# Recognizing the strands of an S24/S26 peptidase domain

The target, a peptidase S24/S26A/S26B/S26C domain-containing protein from Erythrobacteraceae: MIGYKIAMIRDKSMEPRLPKGSLVLFKSKVRPKRGDTVLALHPEIGKVVQRVTAVGRKGGVHLSAECKRGDEAQSVGRVEPADVLGVMVRRLV

The starting binder, an 89-residue miniprotein: QRSKFERFLDSFFSGESEEERAAVKAAIAAMARESGEDVDVEDDDADDEDDDEGPIRAFLRFLRRVARHLSRRDRRIFLRLIRRALRRL

Co-folded model of the target and the binder:
């Protein structure tokens, strides 16, 4: 069964492509791959939206911000595969 | 190809006038109040196979709750956008 999540972008880490305030559609229950933008749960930060730069041999999903201004947002790094809540389908607004 | 749910969402969020765009913005804020930062659109009771209308039904249930947070004017426009999106499927 395919599910969906809709989430608002709350920070600047994905600027300029996904500005803060954007509403984004994610498909749940899909395995992320390099290049995908994902909604993930980070144990310290909470829910984040960042780009997958690599998927490790043991399934760890490595996330990075797209924003070039380092003082605006930081890449969250590695999350567990189970903490990837969805893979981006498209920006809605 | 876009799913029926994706086509519904594209139609629903596409405001064609300033009034419609304002109503969409109000609805987004109401969505955040209703469910926090994200909306799960999974149909717990649906047949798992080939049910591409399940997400639309789940989202409509959520939208009914969202409508309670809208002004009378925004709610009227909101409902019109829903009907329009359904017709375009």
């Amino acid at each position: 069964m395919i599910g969906y999540k809709i989430a608002m972008i709350r920070d600047k880490s994905m600027e300029p492509r996904l500005p803060k305030g954007s509403l984004v559609l994610f498909k749940s229950k899909v395995r992320p791959k390099r290049g995908d933008t994902v909604l993930a749960l980070h144990p310290e930060i909470g829910k984040v939206v960042q780009r997958v730069t690599a998927v490790g041999r043991k399934g760890g999903v490595h996330l990075s911000a797209e924003c070039k201004r380092g003082d605006e947002a930081q890449s969250v790094g590695r999350v567990e595969p189970a903490d990837v809540l969805g893979v981006m389908v498209r920006r809605l607004v | 190809q876009r799913s029926k749910f994706e086509r519904f969402l594209d139609s629903f969020f596409s405001g064609e006038s300033e009034e419609e765009r304002a109503a969409v913005k109000a609805a987004i804020a109401a969505m955040a109040r209703e469910s926090g930062e994200d909306v799960d659109v999974e149909d717990d009771d649906a047949d798992d196979e080939d049910d591409d209308e399940g997400p639309i039904r789940a989202f409509l249930r959520f939208l009914r709750r969202v409508a309670r947070h809208l002004s009378r004017r925004d709610r009227r426009i909101f409902l019109r956008l829903i009907r329009r999106a359904l017709r375009r499927l």

The site is built mainly from β-strands. The binder pairs its own strand with the target's backbone at Tyr4 and Ile6, while its helices cover a neighboring surface that includes the target's Leu23, Leu25, Arg90, Leu92 and Val93. All structures and outcomes here are computed predictions, plausible but unverified by experiment.

## The helical face

The first mutant, F59L, is predicted to be destabilizing for binding. Binder Phe59, in helix 3, rests against target Ile6, and with leucine there the model finds no reliable arrangement of the complex. The smaller side chain may fill this space less well.

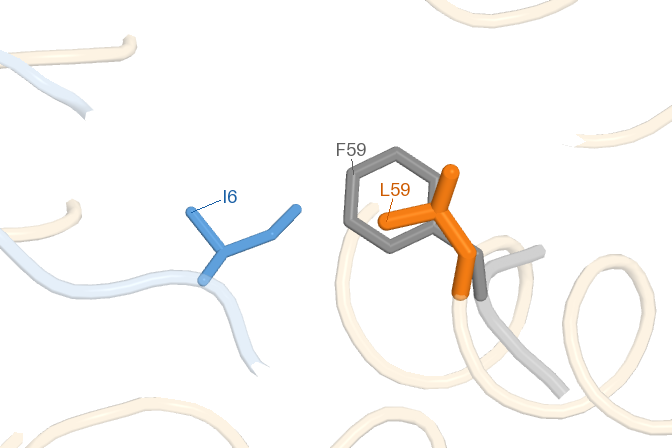
F59L beside target Ile6, with the old side chain in gray, the new one in orange and target residues in blue. The close-ups each come from a single predicted structure, whose polar contacts are dashed; a bond that most other predictions lack is treated as absent in the text.

The expected effect of E6R is that binding gets weaker. Binder Glu6, in helix 1, lies against target Val89, whereas the mutant cannot be placed with confidence. Target Arg90 is nearby, so the charge reversal plausibly brings repulsion.

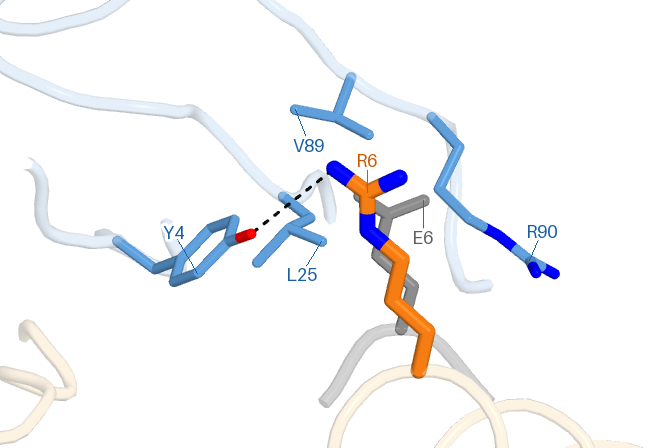
E6R with target Tyr4, Leu25, Val89 and Arg90.

With D10N+F13I+E42G, predicted binding goes down sharply. In the starting binder, Asp10 forms a salt bridge with target Arg90, Phe13 covers target Leu23, Leu92 and Val93, and Glu42 hydrogen-bonds to target Ser28. The mutant has no dependable docked structure, and the loss cannot be assigned to any one swap.

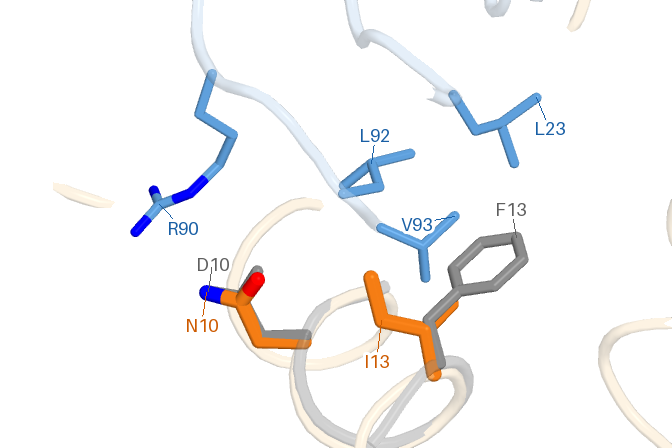
F13I and D10N, overlaid on the earlier pose, with target Leu23, Arg90, Leu92 and Val93.

## The paired strand and helix 2

E42D is computed to be neutral for binding. The shorter acid on the binder's strand trades the bond to target Ser28 for contact with Gly3 and a hydrogen bond to the Tyr4 backbone, apparently an even exchange. The starting binder remains the best design so far.

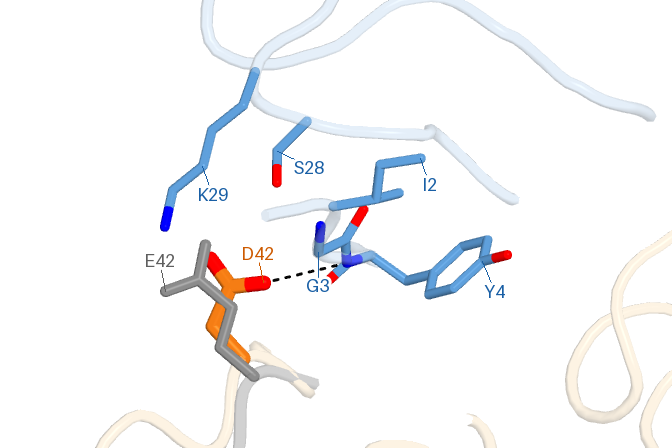
E42D with target Ile2, Gly3, Tyr4, Ser28 and Lys29.

The predicted effect of K25R+D40F+E42I is that binding gets stronger, and this mutant becomes the best design so far. Binder Asp40 and Glu42 give up their polar links to target Lys5 and Ser28. Phe40 and Ile42 both lean on target Ile6, and their backbones pair with Ile6 and Tyr4 respectively, the former partners of binder Val39 and Val41. The strand has thus slipped by one residue.

Binder Asp38 now pairs with the target's Met8 backbone, and binder Glu37 takes over its salt bridge to Lys47. Position 25, in helix 2, has no lasting target contact before or after. Nonpolar side chains probably suit the surface around Ile6 better than acids do, though no swap is isolated.

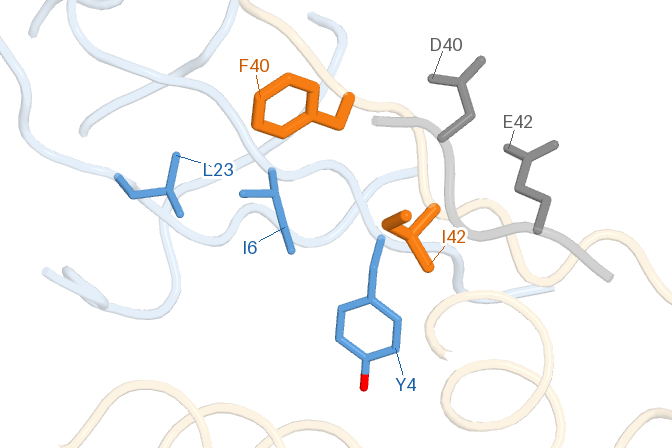
D40F and E42I with target Tyr4, Ile6 and Leu23, the old binder overlaid on the new pose.

With R33E, modelled binding stays put. Neither residue at this helix 2 position holds on to the target, which may explain why a charge reversal is tolerated. A hydrogen bond from binder Glu6 to target Tyr4 disappears at no evident cost, and the swap is not kept.

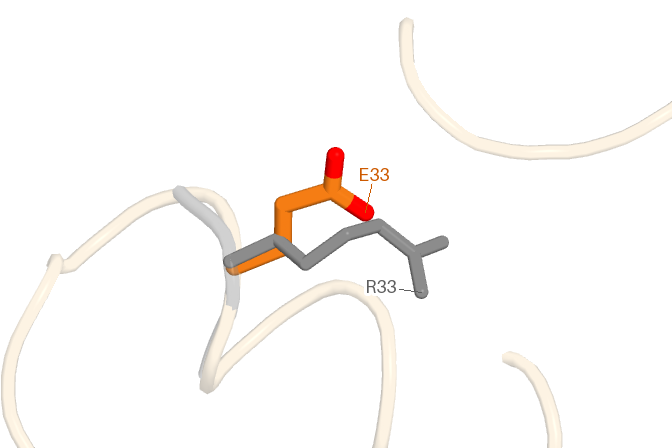
R33E, with no target residue close enough to be drawn.

D44I is predicted to be stabilizing for binding and is carried forward. Binder Asp44 only grazes target Met1, whereas Ile44 lies against Tyr4 and pairs with its backbone. The strand shifts again: binder Phe40 replaces Asp38 as the backbone partner of target Met8, Asp38 lets go of target Arg10, and binder Val41 settles against target Leu39 and Lys47. Isoleucine favors β-structure and offers a nonpolar surface to the tyrosine ring, which may account for the gain.

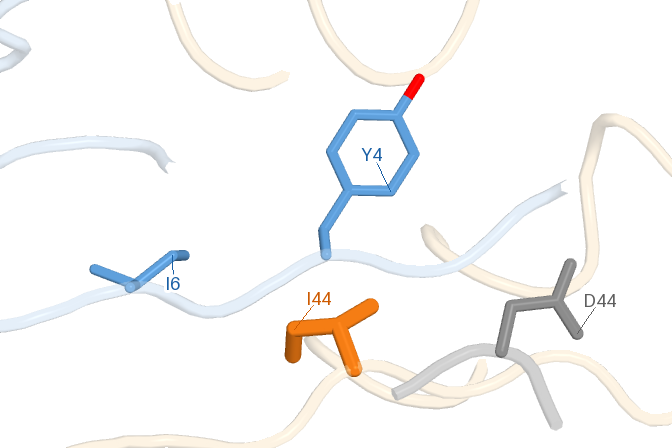
D44I with target Tyr4 and Ile6, the old binder overlaid on the new pose.

The computed effect of V24A is that binding gets stronger, so it too joins the best design so far. Neither side chain at this helix 2 position makes steady contact with the target. Elsewhere, binder Ala29 meets target Met8, and binder Asp38 meets target Asp11 despite their like charges. The benefit seems indirect, perhaps because alanine suits a helix better and lets it sit differently.

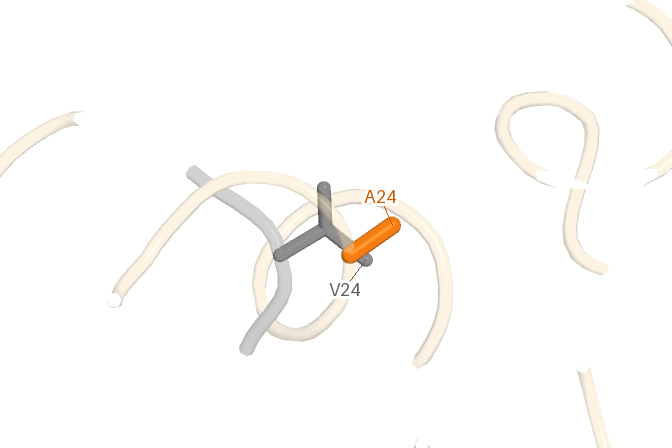
V24A, with no target residue near enough to be shown.

With V41L, expected binding is about unchanged, and valine stays. Like valine, leucine on the binder's strand touches target Lys5 and Lys47, but it misses Leu39, and binder Ile44 loses its backbone bond to Tyr4. The position seems to accept either aliphatic shape.

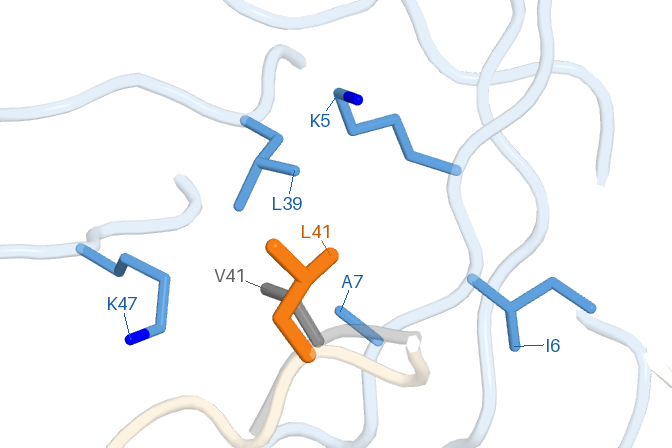
V41L with target Lys5, Ile6, Ala7, Leu39 and Lys47.

## The loop and helix 1

E37A is predicted to be strongly destabilizing for binding. This binder loop residue keeps its backbone hydrogen bond to target Arg10, but binder Asp38 leaves target Asp11 and Ile44 leaves target Ile6, while Glu6 gains contact with target Tyr4. These changes do not clearly explain so large a drop. Losing a negative charge near the target's Arg10 and Lys47 is one possible cause.

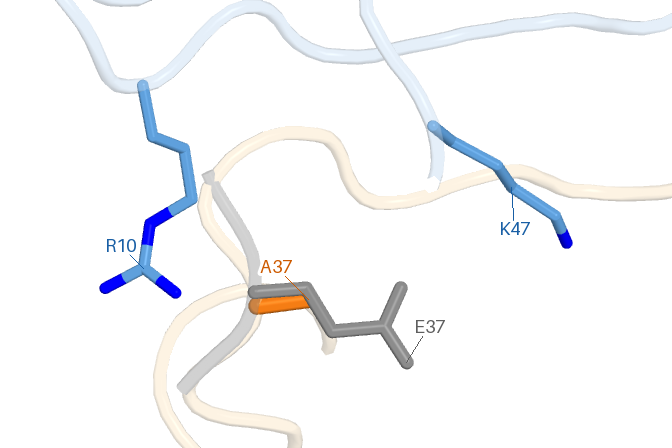
E37A with target Arg10 and Lys47.

The modelled effect of F13G is that binding gets much weaker. The binder's phenyl ring covers target Leu23, Leu92 and Val93, and glycine retains none of this. Binder Leu9 also loses target Ile6, and small gains elsewhere do not compensate. The swap probably both uncovers a hydrophobic patch and loosens helix 1.

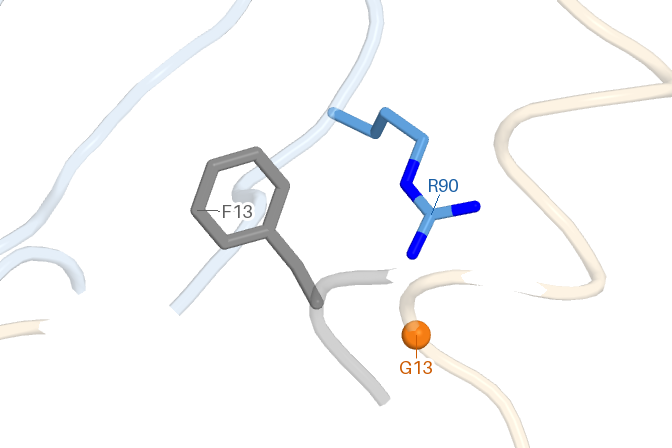
F13G with target Arg90, the old binder overlaid on the new pose.

With E6D, predicted binding holds level, and the swap is not adopted. In the best design so far, binder Glu6 forms a salt bridge with target Arg90. Aspartate keeps it and adds a hydrogen bond involving backbone, while binder Ser3 loses its bond to target Tyr4. Taken with E6R, this suggests that charge matters more than length here.

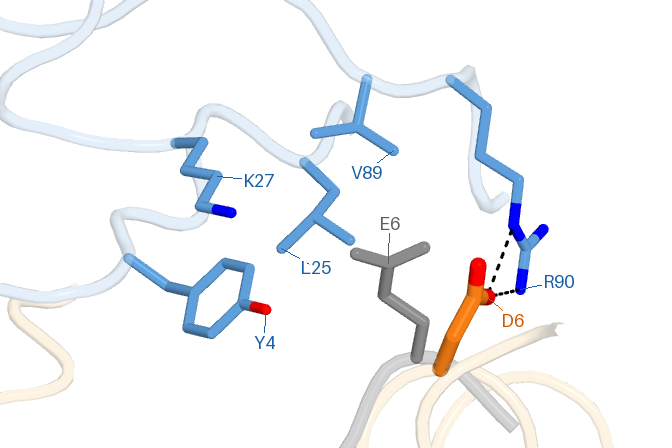
E6D with target Tyr4, Leu25, Lys27, Val89 and Arg90.

## Around the target's Lys47, Arg10 and Arg90

V39Q is computed to be severely destabilizing for binding. Val39, on the binder's strand, nestles against target Lys47, Val48 and Val49, while glutamine only brushes Arg10 and Lys47. Binder Asp38 also loses its backbone pairing with Arg10, and Ala29 its contact with target Met8. A long polar side chain appears ill suited to this compact, largely nonpolar seat.

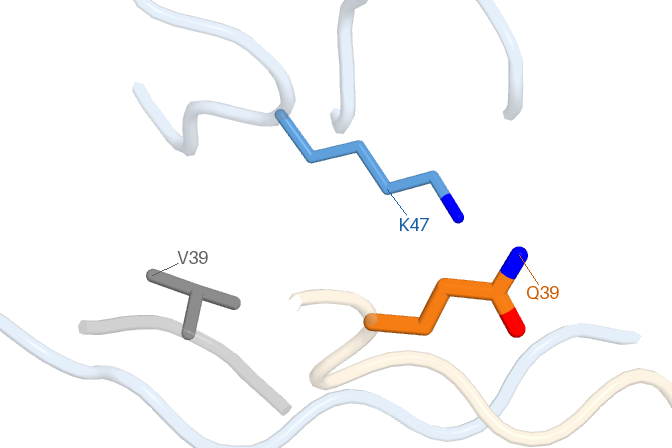
V39Q with target Lys47, the old binder overlaid on the new pose.

The expected effect of A32G is that binding gets far weaker. Binder Ala32, in helix 2, lightly touches target Met8 and Arg10, and glycine actually gains a backbone hydrogen bond to Arg10. The contacts therefore do not explain the loss, which may reflect glycine's tendency to destabilize helices.

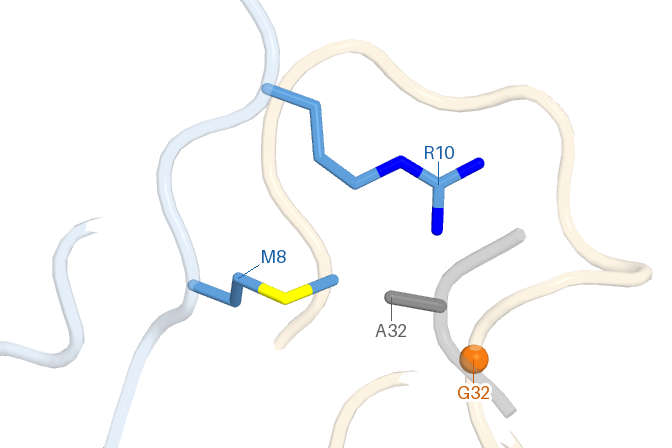
A32G with target Met8 and Arg10.

With D10S, predicted binding goes up, and the swap is kept. Binder Asp10, in helix 1, forms a salt bridge with target Arg90, whereas serine makes no persistent target contact. No new contact accounts for the improvement. Since binder Glu6 already pairs with Arg90, a second acid may cost more in lost hydration than it returns.

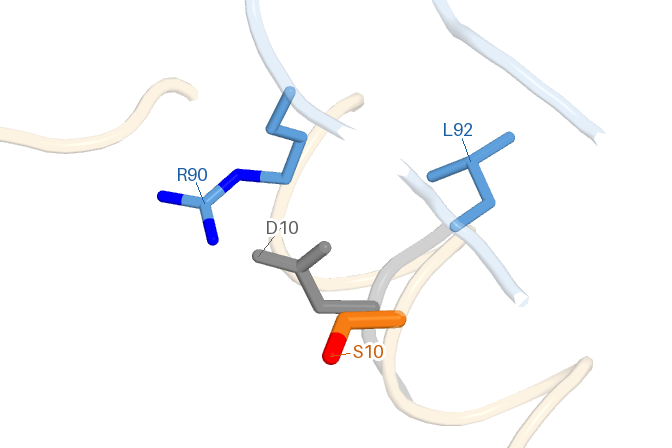
D10S with target Arg90 and Leu92.

V41R is predicted to be heavily destabilizing for binding. Binder Val41 fits among target Lys5, Leu39 and Lys47, but arginine keeps none of these contacts. Helix 2 also loses its hold on target Met8, Arg10 and Val93. Because leucine is tolerated, the likely trouble is a long, positively charged side chain between two lysines.

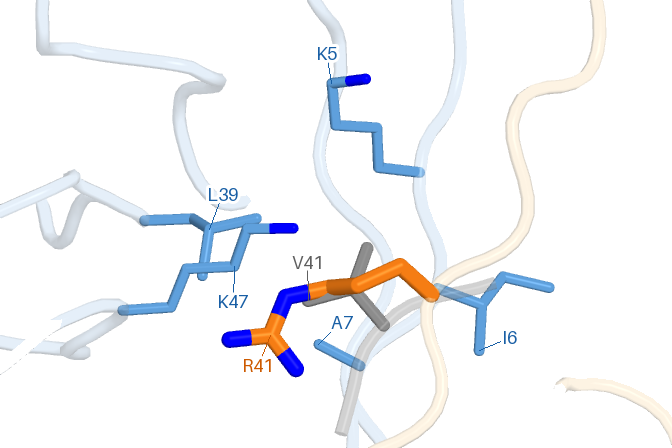
V41R with target Lys5, Ile6, Ala7, Leu39 and Lys47.

## The whole interface

The best design overall carries D10S+V24A+K25R+D40F+E42I+D44I. It is predicted to bind far better than the start, and its interface is modelled with confidence.

Its sequence: QRSKFERFLSSFFSGESEEERAAARAAIAAMARESGEDVFVIDIDADDEDDDEGPIRAFLRFLRRVARHLSRRDRRIFLRLIRRALRRL

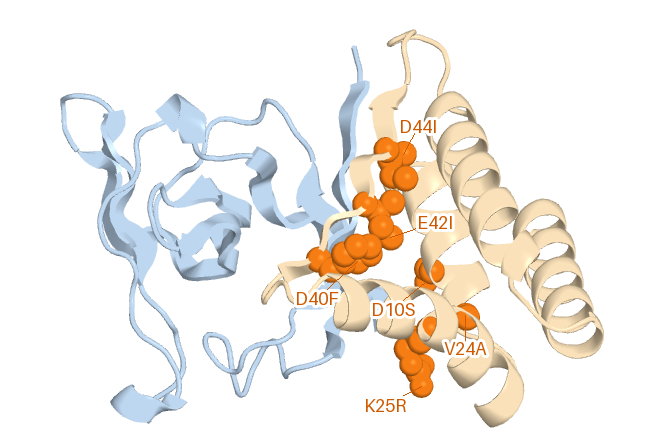
The final complex, with the target in pale blue, the binder in pale orange and side chains that differ from the start as orange spheres.

The predictions favor a binder that extends the target's sheet, with binder Asp38, Phe40, Ile42 and Ile44 pairing with the backbones of target Arg10, Met8, Ile6 and Tyr4. Along this strand they favor nonpolar side chains: isoleucine at 44, valine at 39, and valine or leucine at 41. Phe40 and Ile42 fit the pattern, though their benefit is seen only jointly with Arg25.

From the binder's helices, the predictions favor phenylalanine at 13 over target Leu23, Leu92 and Val93, phenylalanine at 59 against target Ile6, and alanine at 24 and 32. Acids are favored selectively, at binder position 6 beside target Arg90 and at 37 beside target Lys47, while serine does better than aspartate at 10. The choices to avoid, by these predictions, are arginine at 6 or 41, glutamine at 39, alanine at 37, leucine at 59, and glycine at helical positions 13 and 32.